The target was thioredoxin from Drosophila navojoa.

Target sequence: MVYTVTDTNDFKTQLTNAGDKLVVVDFFATWCGPCKMIAPKLEELAQQYSEKIVVIKVDVDECEDIAMEYNVSSMPTFLFIKNSAKLEEFAGANATKLAETIQKLI

Starting nanobody, numbered sequentially along the chain: QVQLQESGGGLVQPGGSLRLSCAASGRLSSNIPMSWFRQAPGKEREFVAVALSSGGGRFYADSVQGRFTVSRDDAKNTVYLQMNSLKPEDTAVYYCAIRDKDDPDKEKFYWGQGTQVTVSA

Predicted structure:
């Protein structure tokens, strides 16, 4: 349900394959405590909205070029994309804001 | 064998600034991320900031974004943490850490001894 991209080409492929669905991008690292704390909520939302969203994760240690392209400097950061266009972005492990933003943009 | 030595901690008033330094001795890969963590009394050690490889990304915990700046001097194997607009909740022992990006254990860090930062109202 939640997919971790392997590189920039994989990231672009996931954006294309999402079609009309909202893509929720989670920039994270394995050593980031708040990233770990919000991960269960992200999994729940991915399941709840499985017909309307695609959730992908970008490990900044493995894919720092993607994080740099989107000017990500805080973790976690959530990026919201539809039809390959960025709609919204916010930083911080705010589960309420994550859920509200998904509901707004689907 | 790599050793990490932090310095620059101290007592500061709220709103003040400190600059921490951490020098790594021994042989390091040029692409080793250099990080700062902190541990407040009675709490778990938490991530603060990381400077990835030379020219690579700089990432921050949300609680310090906009106030702290991490930088590195690869010629000296040194990472710095500029801490501005300090708050009492920033009071902690600050640890320098390194991680080998090629290590399969993504959570294994090599730690310094720590330097105390106290922000007292």
């Amino acid at each position: 349900m939640v997919y971790t991209v392997t590189d920039t080409n994989d990231f672009k492929t996931q954006l294309t394959n999402a079609g009309d669905k909202l893509v929720v991008v989670d920039f994270f690292a394995t050593w980031c405590g708040p990233c770990k704390m919000i991960a269960p909520k992200l999994e729940e939302l991915a399941q709840q909205y499985s017909e309307k969203i695609v959730v992908i994760k970008v490990d900044v240690d493995e894919c720092e070029d993607i994080a740099m392209e989107y000017n990500v400097s805080s973790m976690p950061t959530f990026l919201f994309i539809k039809n390959s266009a960025k709609l919204e972005e916010f930083a911080g492990a705010n589960a309420t804001k994550l859920a509200e933003t998904i509901q707004k943009l689907i | 064998q790599v050793q990490l030595q932090e310095s620059g901690g101290g007592l500061v008033q709220p709103g003040g600034s400190l600059r921490l330094s951490c020098a790594a001795s021994g042989r390091l890969s040029s692409n080793i991320p250099m990080s700062w963590f902190r541990q407040a009394p009675g709490k778990e050690r938490e991530f603060v900031a990381v400077a990835l490889s030379s020219g690579g990304g700089r990432f921050y915990a949300d609680s310090v974004q906009g106030r702290f700046t991490v930088s590195r001097d690869d010629a000296k194997n040194t990472v710095y943490l500029q801490m501005n607009s300090l708050k009492p909740e920033d009071t902690a022992v600050y640890y320098c850490a390194i991680r080998d990006k090629d290590d399969p254990d993504k959570e294994k860090f090599y730690w310094g001894q720590g330097t105390q930062v106290t922000v007292s109202a």

All structures and binding outcomes here were predicted by computer, and none was measured.

The first mutant changed asparagine 31 to aspartate, isoleucine 32 to threonine and proline 33 to tyrosine in CDR1, and came out ahead of the starting design in the prediction. None of the original residues had held a steady contact, and neither did the new Asp31 or Thr32. Tyr33, however, lay against the target's Asp61 and hydrogen-bonded to it, as a hydroxyl can with a carboxylate. That was the likeliest source of the gain, although it was not isolated. All three mutations were carried forward.

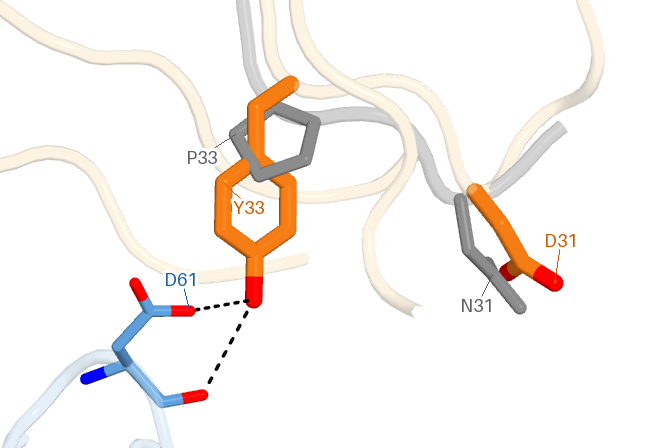
Proline 33 to tyrosine and asparagine 31 to aspartate with the target's Asp61, showing old side chains in gray, new ones in orange and target residues in blue. In every panel, a dashed line is a polar contact in that particular model; the text counts only contacts that most of the models share.

Leucine 52 to methionine, in CDR2, moved ahead of the best design so far. Leucine had rested against the target's Glu64 alone, whereas methionine also reached Trp31 and Val60. Its longer, unbranched side chain probably fitted this hydrophobic patch more closely, and it was kept.

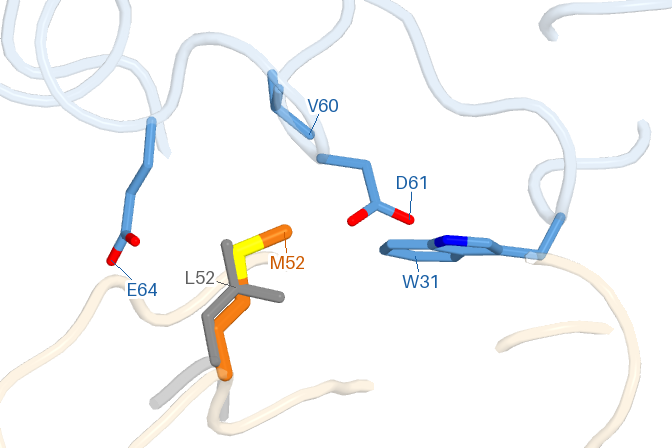
Leucine 52 to methionine, with the target's Trp31, Val60, Asp61 and Glu64.

Glycine 56 to alanine, also in CDR2, came out behind. Both residues only grazed the target's Glu64, so the methyl group added little, while the binder's Tyr33 stopped packing against Asp61. The loop may have needed glycine's backbone freedom, and Gly56 stayed.

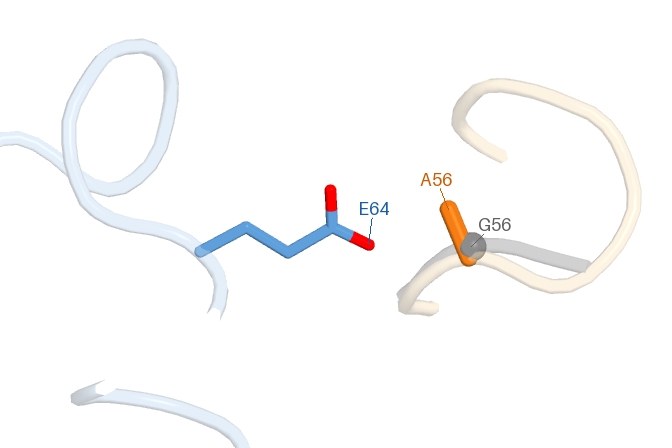
Glycine 56 to alanine, with the target's Glu64.

A mutant combining glycine 57 to phenylalanine and phenylalanine 59 to tyrosine in CDR2 with arginine 99 to leucine in CDR3 fell far behind. Gly57 had made a backbone hydrogen bond to the target's Glu64, Phe59 had nestled among Val60, Ala67, Val72, Ser73 and Met75, and Arg99 had formed a salt bridge with Asp61. The mutant could not be placed reliably on the target. Bulk at 57, a hydroxyl in a largely nonpolar pocket and the missing charge were all possible causes.

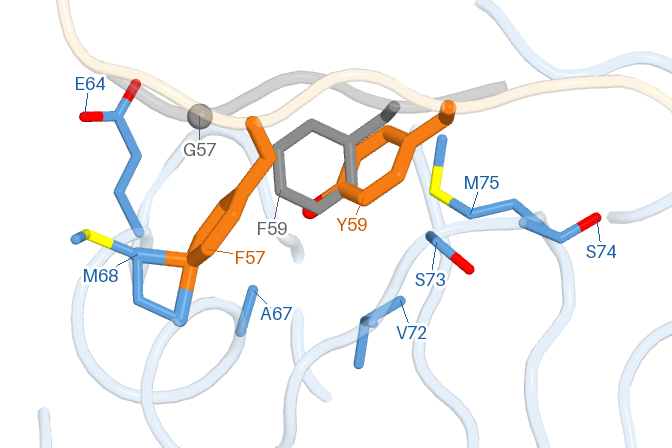
Phenylalanine 59 to tyrosine and glycine 57 to phenylalanine, with target residues including Glu64, Ala67, Val72 and Met75.

With arginine 58 to serine in CDR2, the design dropped behind the best so far. Either side chain merely brushed the target's Ser73, and the binder's Lys106 even gained a salt bridge with Asp61. The contacts did not explain the loss, and Arg58 was retained.

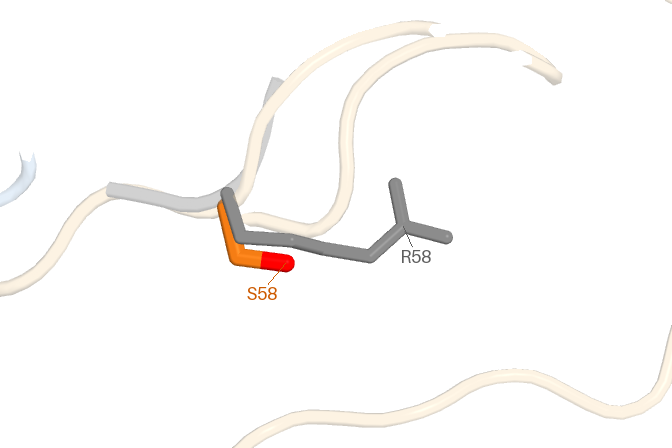
Arginine 58 to serine, with no target residue near enough to be drawn.

Tyrosine 33 to asparagine, glycine 57 to aspartate and arginine 99 to serine together came out far behind. The shorter Asn33 hardly reached the target's Asp61, and Ser99 lost the salt bridge to it. Asp57 kept the backbone hydrogen bond and packed against Glu64 and Met68, but brought its negative charge close to that of Glu64. The binder's Met52 also traded Trp31 for Asp61. The mutations probably made a poor match for this acidic surface, though their shares could not be separated.

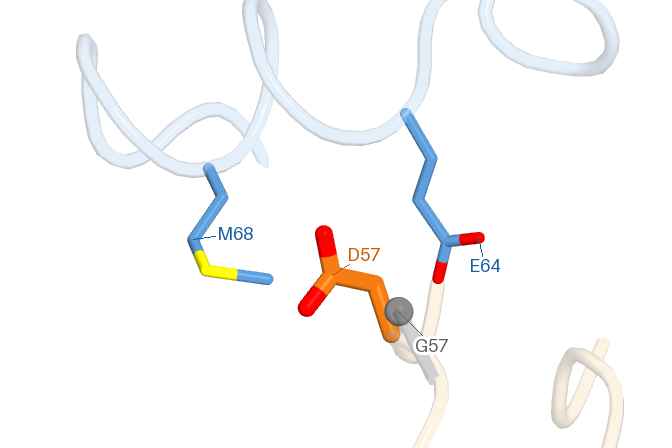
Glycine 57 to aspartate, with the target's Glu64 and Met68.

Phenylalanine 109 to histidine, in CDR3, lost ground in the prediction. Phenylalanine had packed against the target's Trp31, which the smaller, more polar ring scarcely touched. The binder's Met52 also shifted from Trp31 to Asp61, and Tyr33 lost its hold on Asp61. A large nonpolar ring at 109 seemed to help seat the neighboring contacts as well as its own.

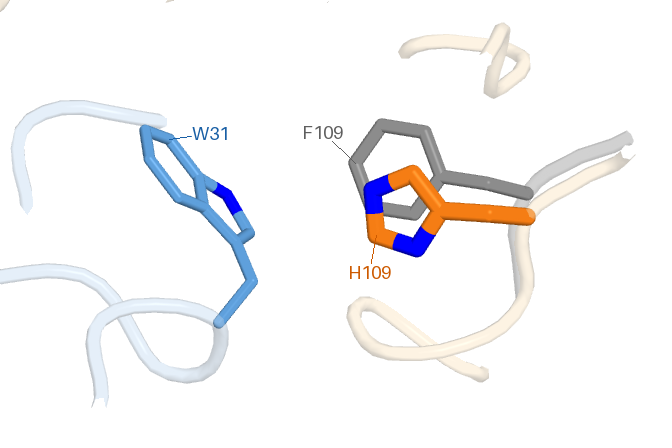
Phenylalanine 109 to histidine, with the target's Trp31.

Changing methionine 52 to tryptophan, arginine 58 to tyrosine and phenylalanine 59 to methionine left the design far behind. No dependable binding position emerged, so there were no new contacts to compare. The mutant had replaced both the methionine lying across the target's Trp31, Val60 and Glu64 and the ring in the pocket by Val72 and Met75, along with a peripheral arginine. A poorer fit in those hydrophobic sites was plausible, but no single mutation could be blamed.

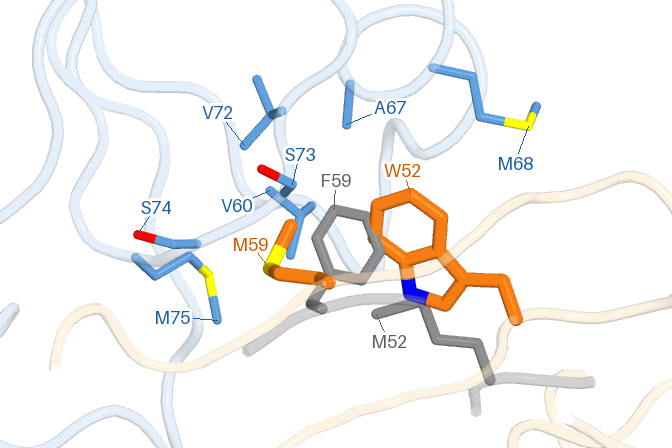
Phenylalanine 59 to methionine and methionine 52 to tryptophan, with target residues including Val60, Ala67, Val72 and Met75.

Glycine 56 to lysine finished behind the best design so far. Lysine packed against the target's Glu64, which glycine had only skimmed, but formed no salt bridge. Meanwhile the binder lost the backbone hydrogen bond from Gly57 to Glu64, the packing of Met52 on Trp31 and that of Tyr33 on Asp61. As with alanine, a side chain here appeared to disturb the loop, even one of complementary charge.

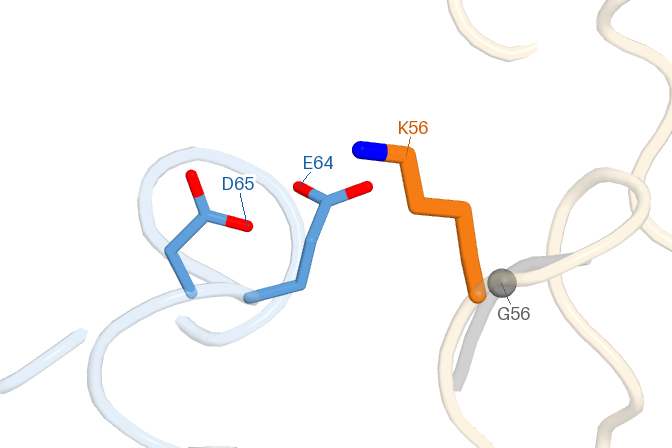
Glycine 56 to lysine, with the target's Glu64 and Asp65.

Threonine 32 to tyrosine, tyrosine 33 to proline and aspartate 103 to serine, taken together, came out behind. Position 32 in CDR1 and position 103 in CDR3 had no lasting contact before or after, while restoring Pro33 removed the hydrogen bond and packing with the target's Asp61. The binder's Met52 also slipped off Trp31 and Val60, and Glu107 off Thr30. This fitted a useful role for Tyr33, without isolating it.

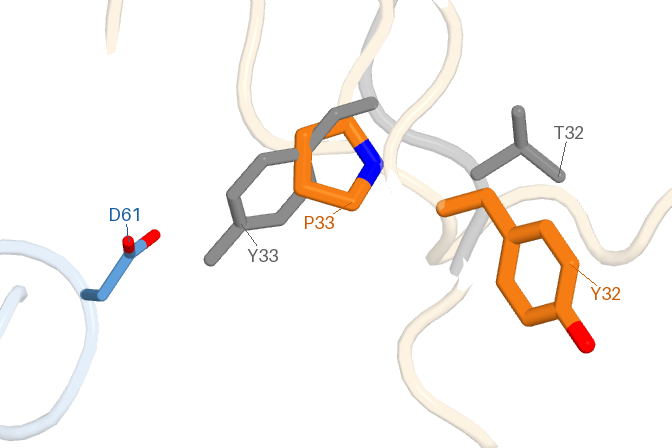
Tyrosine 33 to proline and threonine 32 to tyrosine, with the target's Asp61.

The prediction placed phenylalanine 59 to leucine behind the best design so far. Leucine still touched the target's Val60, Val72, Ser73 and Met75 but no longer reached Ala67, and the binder's Met52 lost Trp31 and Val60. A new salt bridge from the binder's Lys101 to Glu64 did not make up the difference. The pocket apparently needed the size and flat shape of the ring as well as its hydrophobicity.

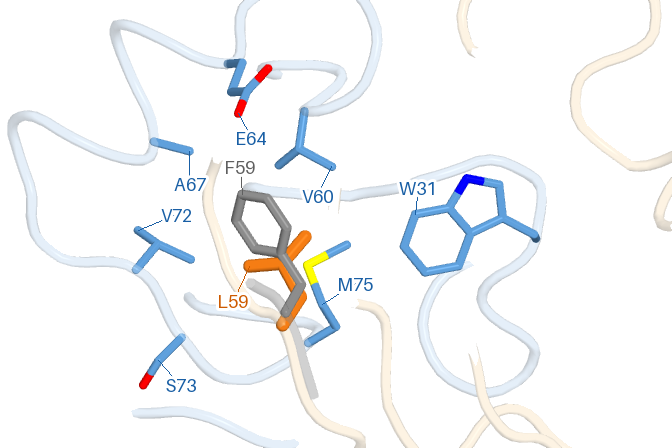
Phenylalanine 59 to leucine, with target residues including Val60, Ala67, Val72, Ser73 and Met75.

A mutant carrying arginine 58 to leucine, arginine 99 to proline and glutamate 107 to arginine trailed by a wide margin. Leu58 stayed at the fringe, near the target's Val72 and Ser73. Pro99 gave up the salt bridge with Asp61, and Arg107 lost both the salt bridge with Lys36 and the packing on Thr30. The binder's Tyr33 moved its hydrogen bond from Asp61 to Trp31, while Met52 left Trp31 and Val60 for Asp61. Breaking the CDR3 charge pairs probably contributed, with proline perhaps also straining the backbone.

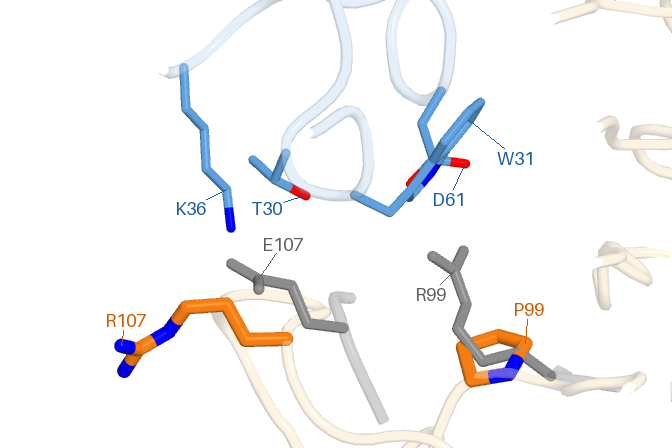
Glutamate 107 to arginine and arginine 99 to proline, with the target's Thr30, Trp31, Lys36 and Asp61.

Glycine 57 to serine came out ahead and became the best design so far. Serine preserved the backbone hydrogen bond to the target's Glu64, added a side-chain hydrogen bond and packed against the same residue, although the binder's Tyr60 lost its packing on Ser73. A small, neutral hydroxyl seemed well suited to this carboxylate, offering a donor without the charge of aspartate or the bulk of phenylalanine.

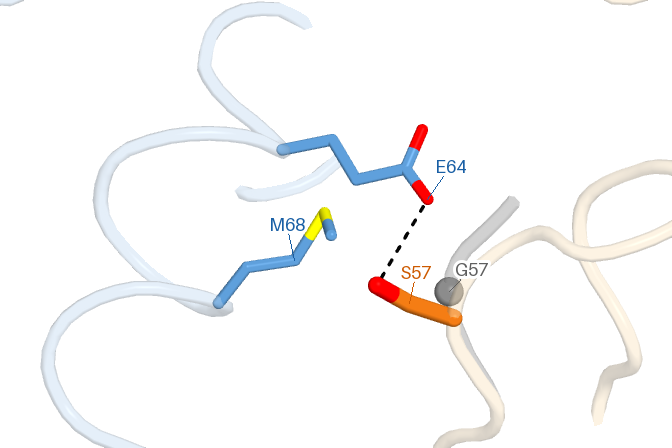
Glycine 57 to serine, with the target's Glu64 and Met68.

Methionine 52 to leucine, arginine 58 to methionine and phenylalanine 109 to asparagine put the design far behind. Leu52 kept the target's Glu64 but lost Trp31 and Val60, Asn109 made no stable contact, and Met58 only brushed Ser73, as arginine had. The binder also lost Tyr33's hydrogen bond to Asp61 and Lys106's packing there. Stripping hydrophobic cover from Trp31 at both 52 and 109 was a likely part of the cost.

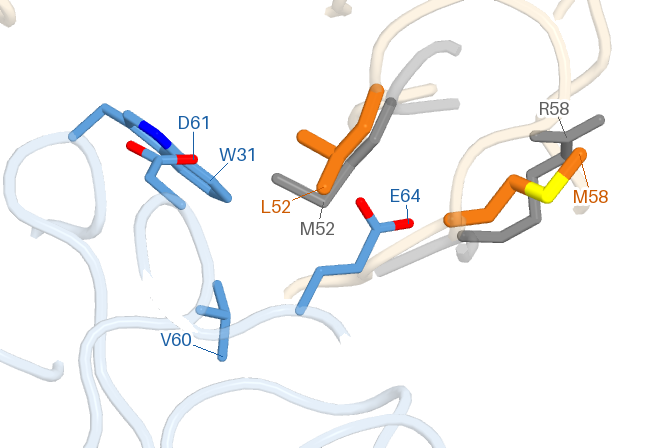
Methionine 52 to leucine and arginine 58 to methionine, with the target's Trp31, Val60, Asp61 and Glu64.

On its own, methionine 52 to leucine came out behind. Leucine again touched only the target's Glu64, giving up Trp31 and Val60, and the binder's Lys106 no longer packed on Asp61. This supported the value of methionine's reach. The drop was smaller than in the preceding mutant, suggesting that the mutations at 58, 109 or both had added to that loss.

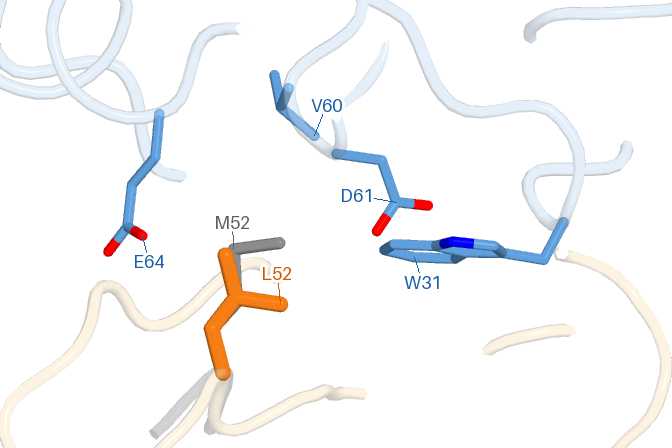
Methionine 52 to leucine, with the target's Trp31, Val60, Asp61 and Glu64.

Proline 104 to arginine, in CDR3, came out about level with the best design so far. Neither residue engaged the target steadily, so the added positive charge seemed to find no partner. Pro104 was left in place.

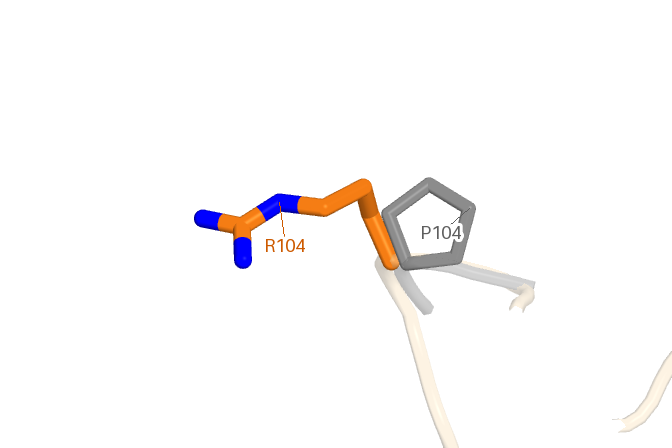
Proline 104 to arginine, with no target residue near enough to be drawn.

Serine 57 to valine, arginine 58 to tyrosine and lysine 101 to arginine ended up far behind. Val57 packed against the target's Glu64 and Met68 but lost serine's backbone and side-chain hydrogen bonds, and Tyr58 only grazed Val72 and Ser73. Arg101 formed a salt bridge with Glu64, where lysine had just skirted Asp61. Elsewhere, the binder's Tyr60 gained a hydrogen bond to Ser74, but Met52 left Glu64 and Asp62 lost its backbone bond with Met75. The lost hydrogen bonds may have outweighed the gains, though no mutation was isolated.

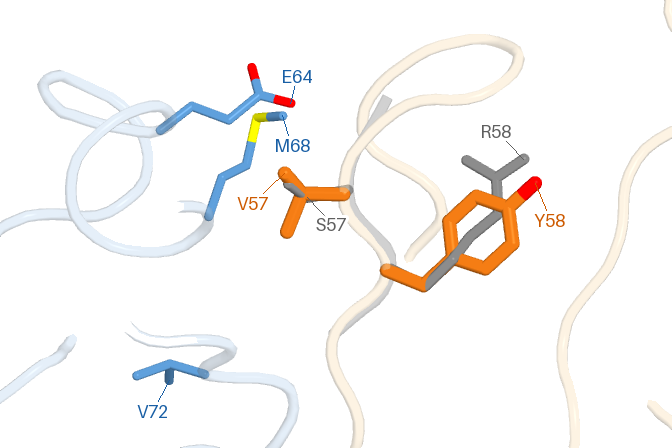
Serine 57 to valine and arginine 58 to tyrosine, with the target's Glu64, Met68 and Val72.

The best design overall carried asparagine 31 to aspartate, isoleucine 32 to threonine, proline 33 to tyrosine, leucine 52 to methionine and glycine 57 to serine. It came out far ahead of the start in the prediction, with moderate confidence in its modelled interface.

Final sequence: QVQLQESGGGLVQPGGSLRLSCAASGRLSSDTYMSWFRQAPGKEREFVAVAMSSGGSRFYADSVQGRFTVSRDDAKNTVYLQMNSLKPEDTAVYYCAIRDKDDPDKEKFYWGQGTQVTVSA

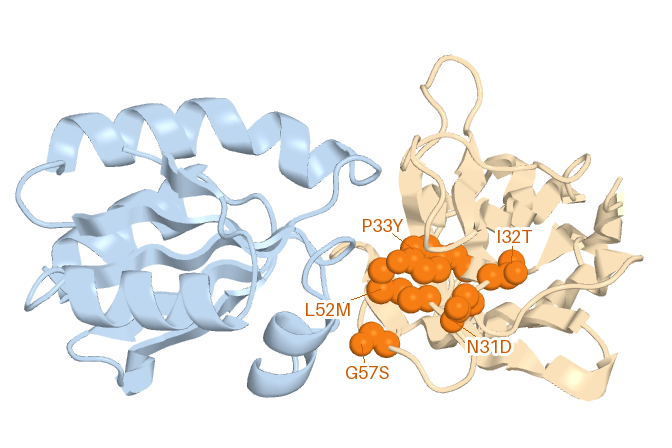
The whole final complex, with the target in pale blue, the binder in pale orange and side chains that differ from the start as orange spheres.

Overall, the predictions favored close hydrophobic cover of the target's Trp31 and the pocket lined by Val60, Ala67, Val72, Ser73 and Met75. On the binder, that meant a long, flexible methionine at 52 and phenylalanine rings at 59 and 109, accompanied by Phe47 and Val50. The framework contributed too: Tyr60 paired its backbone with the target's Ser73 and Met75, while Asp62 and Gln65 hydrogen-bonded along the same loop, although none of these was varied.

For the target's charged residues, the predictions favored well-placed hydrogen-bond donors and opposite charges. The binder's Ser57 met Glu64, Tyr33 and Arg99 met Asp61, Lys106 met Glu62, and Glu107 met Lys36. Of these, only Ser57 was tested by a single mutation.

The predictions argued against adding a side chain at binder position 56, using leucine at 52 or 59, putting a smaller polar residue at 109, and replacing Arg58 despite its slight contact. Less certainly, because they came in combinations, they also disfavored acidic or hydrophobic residues at 57 and the loss of the salt bridges at 99 and 107.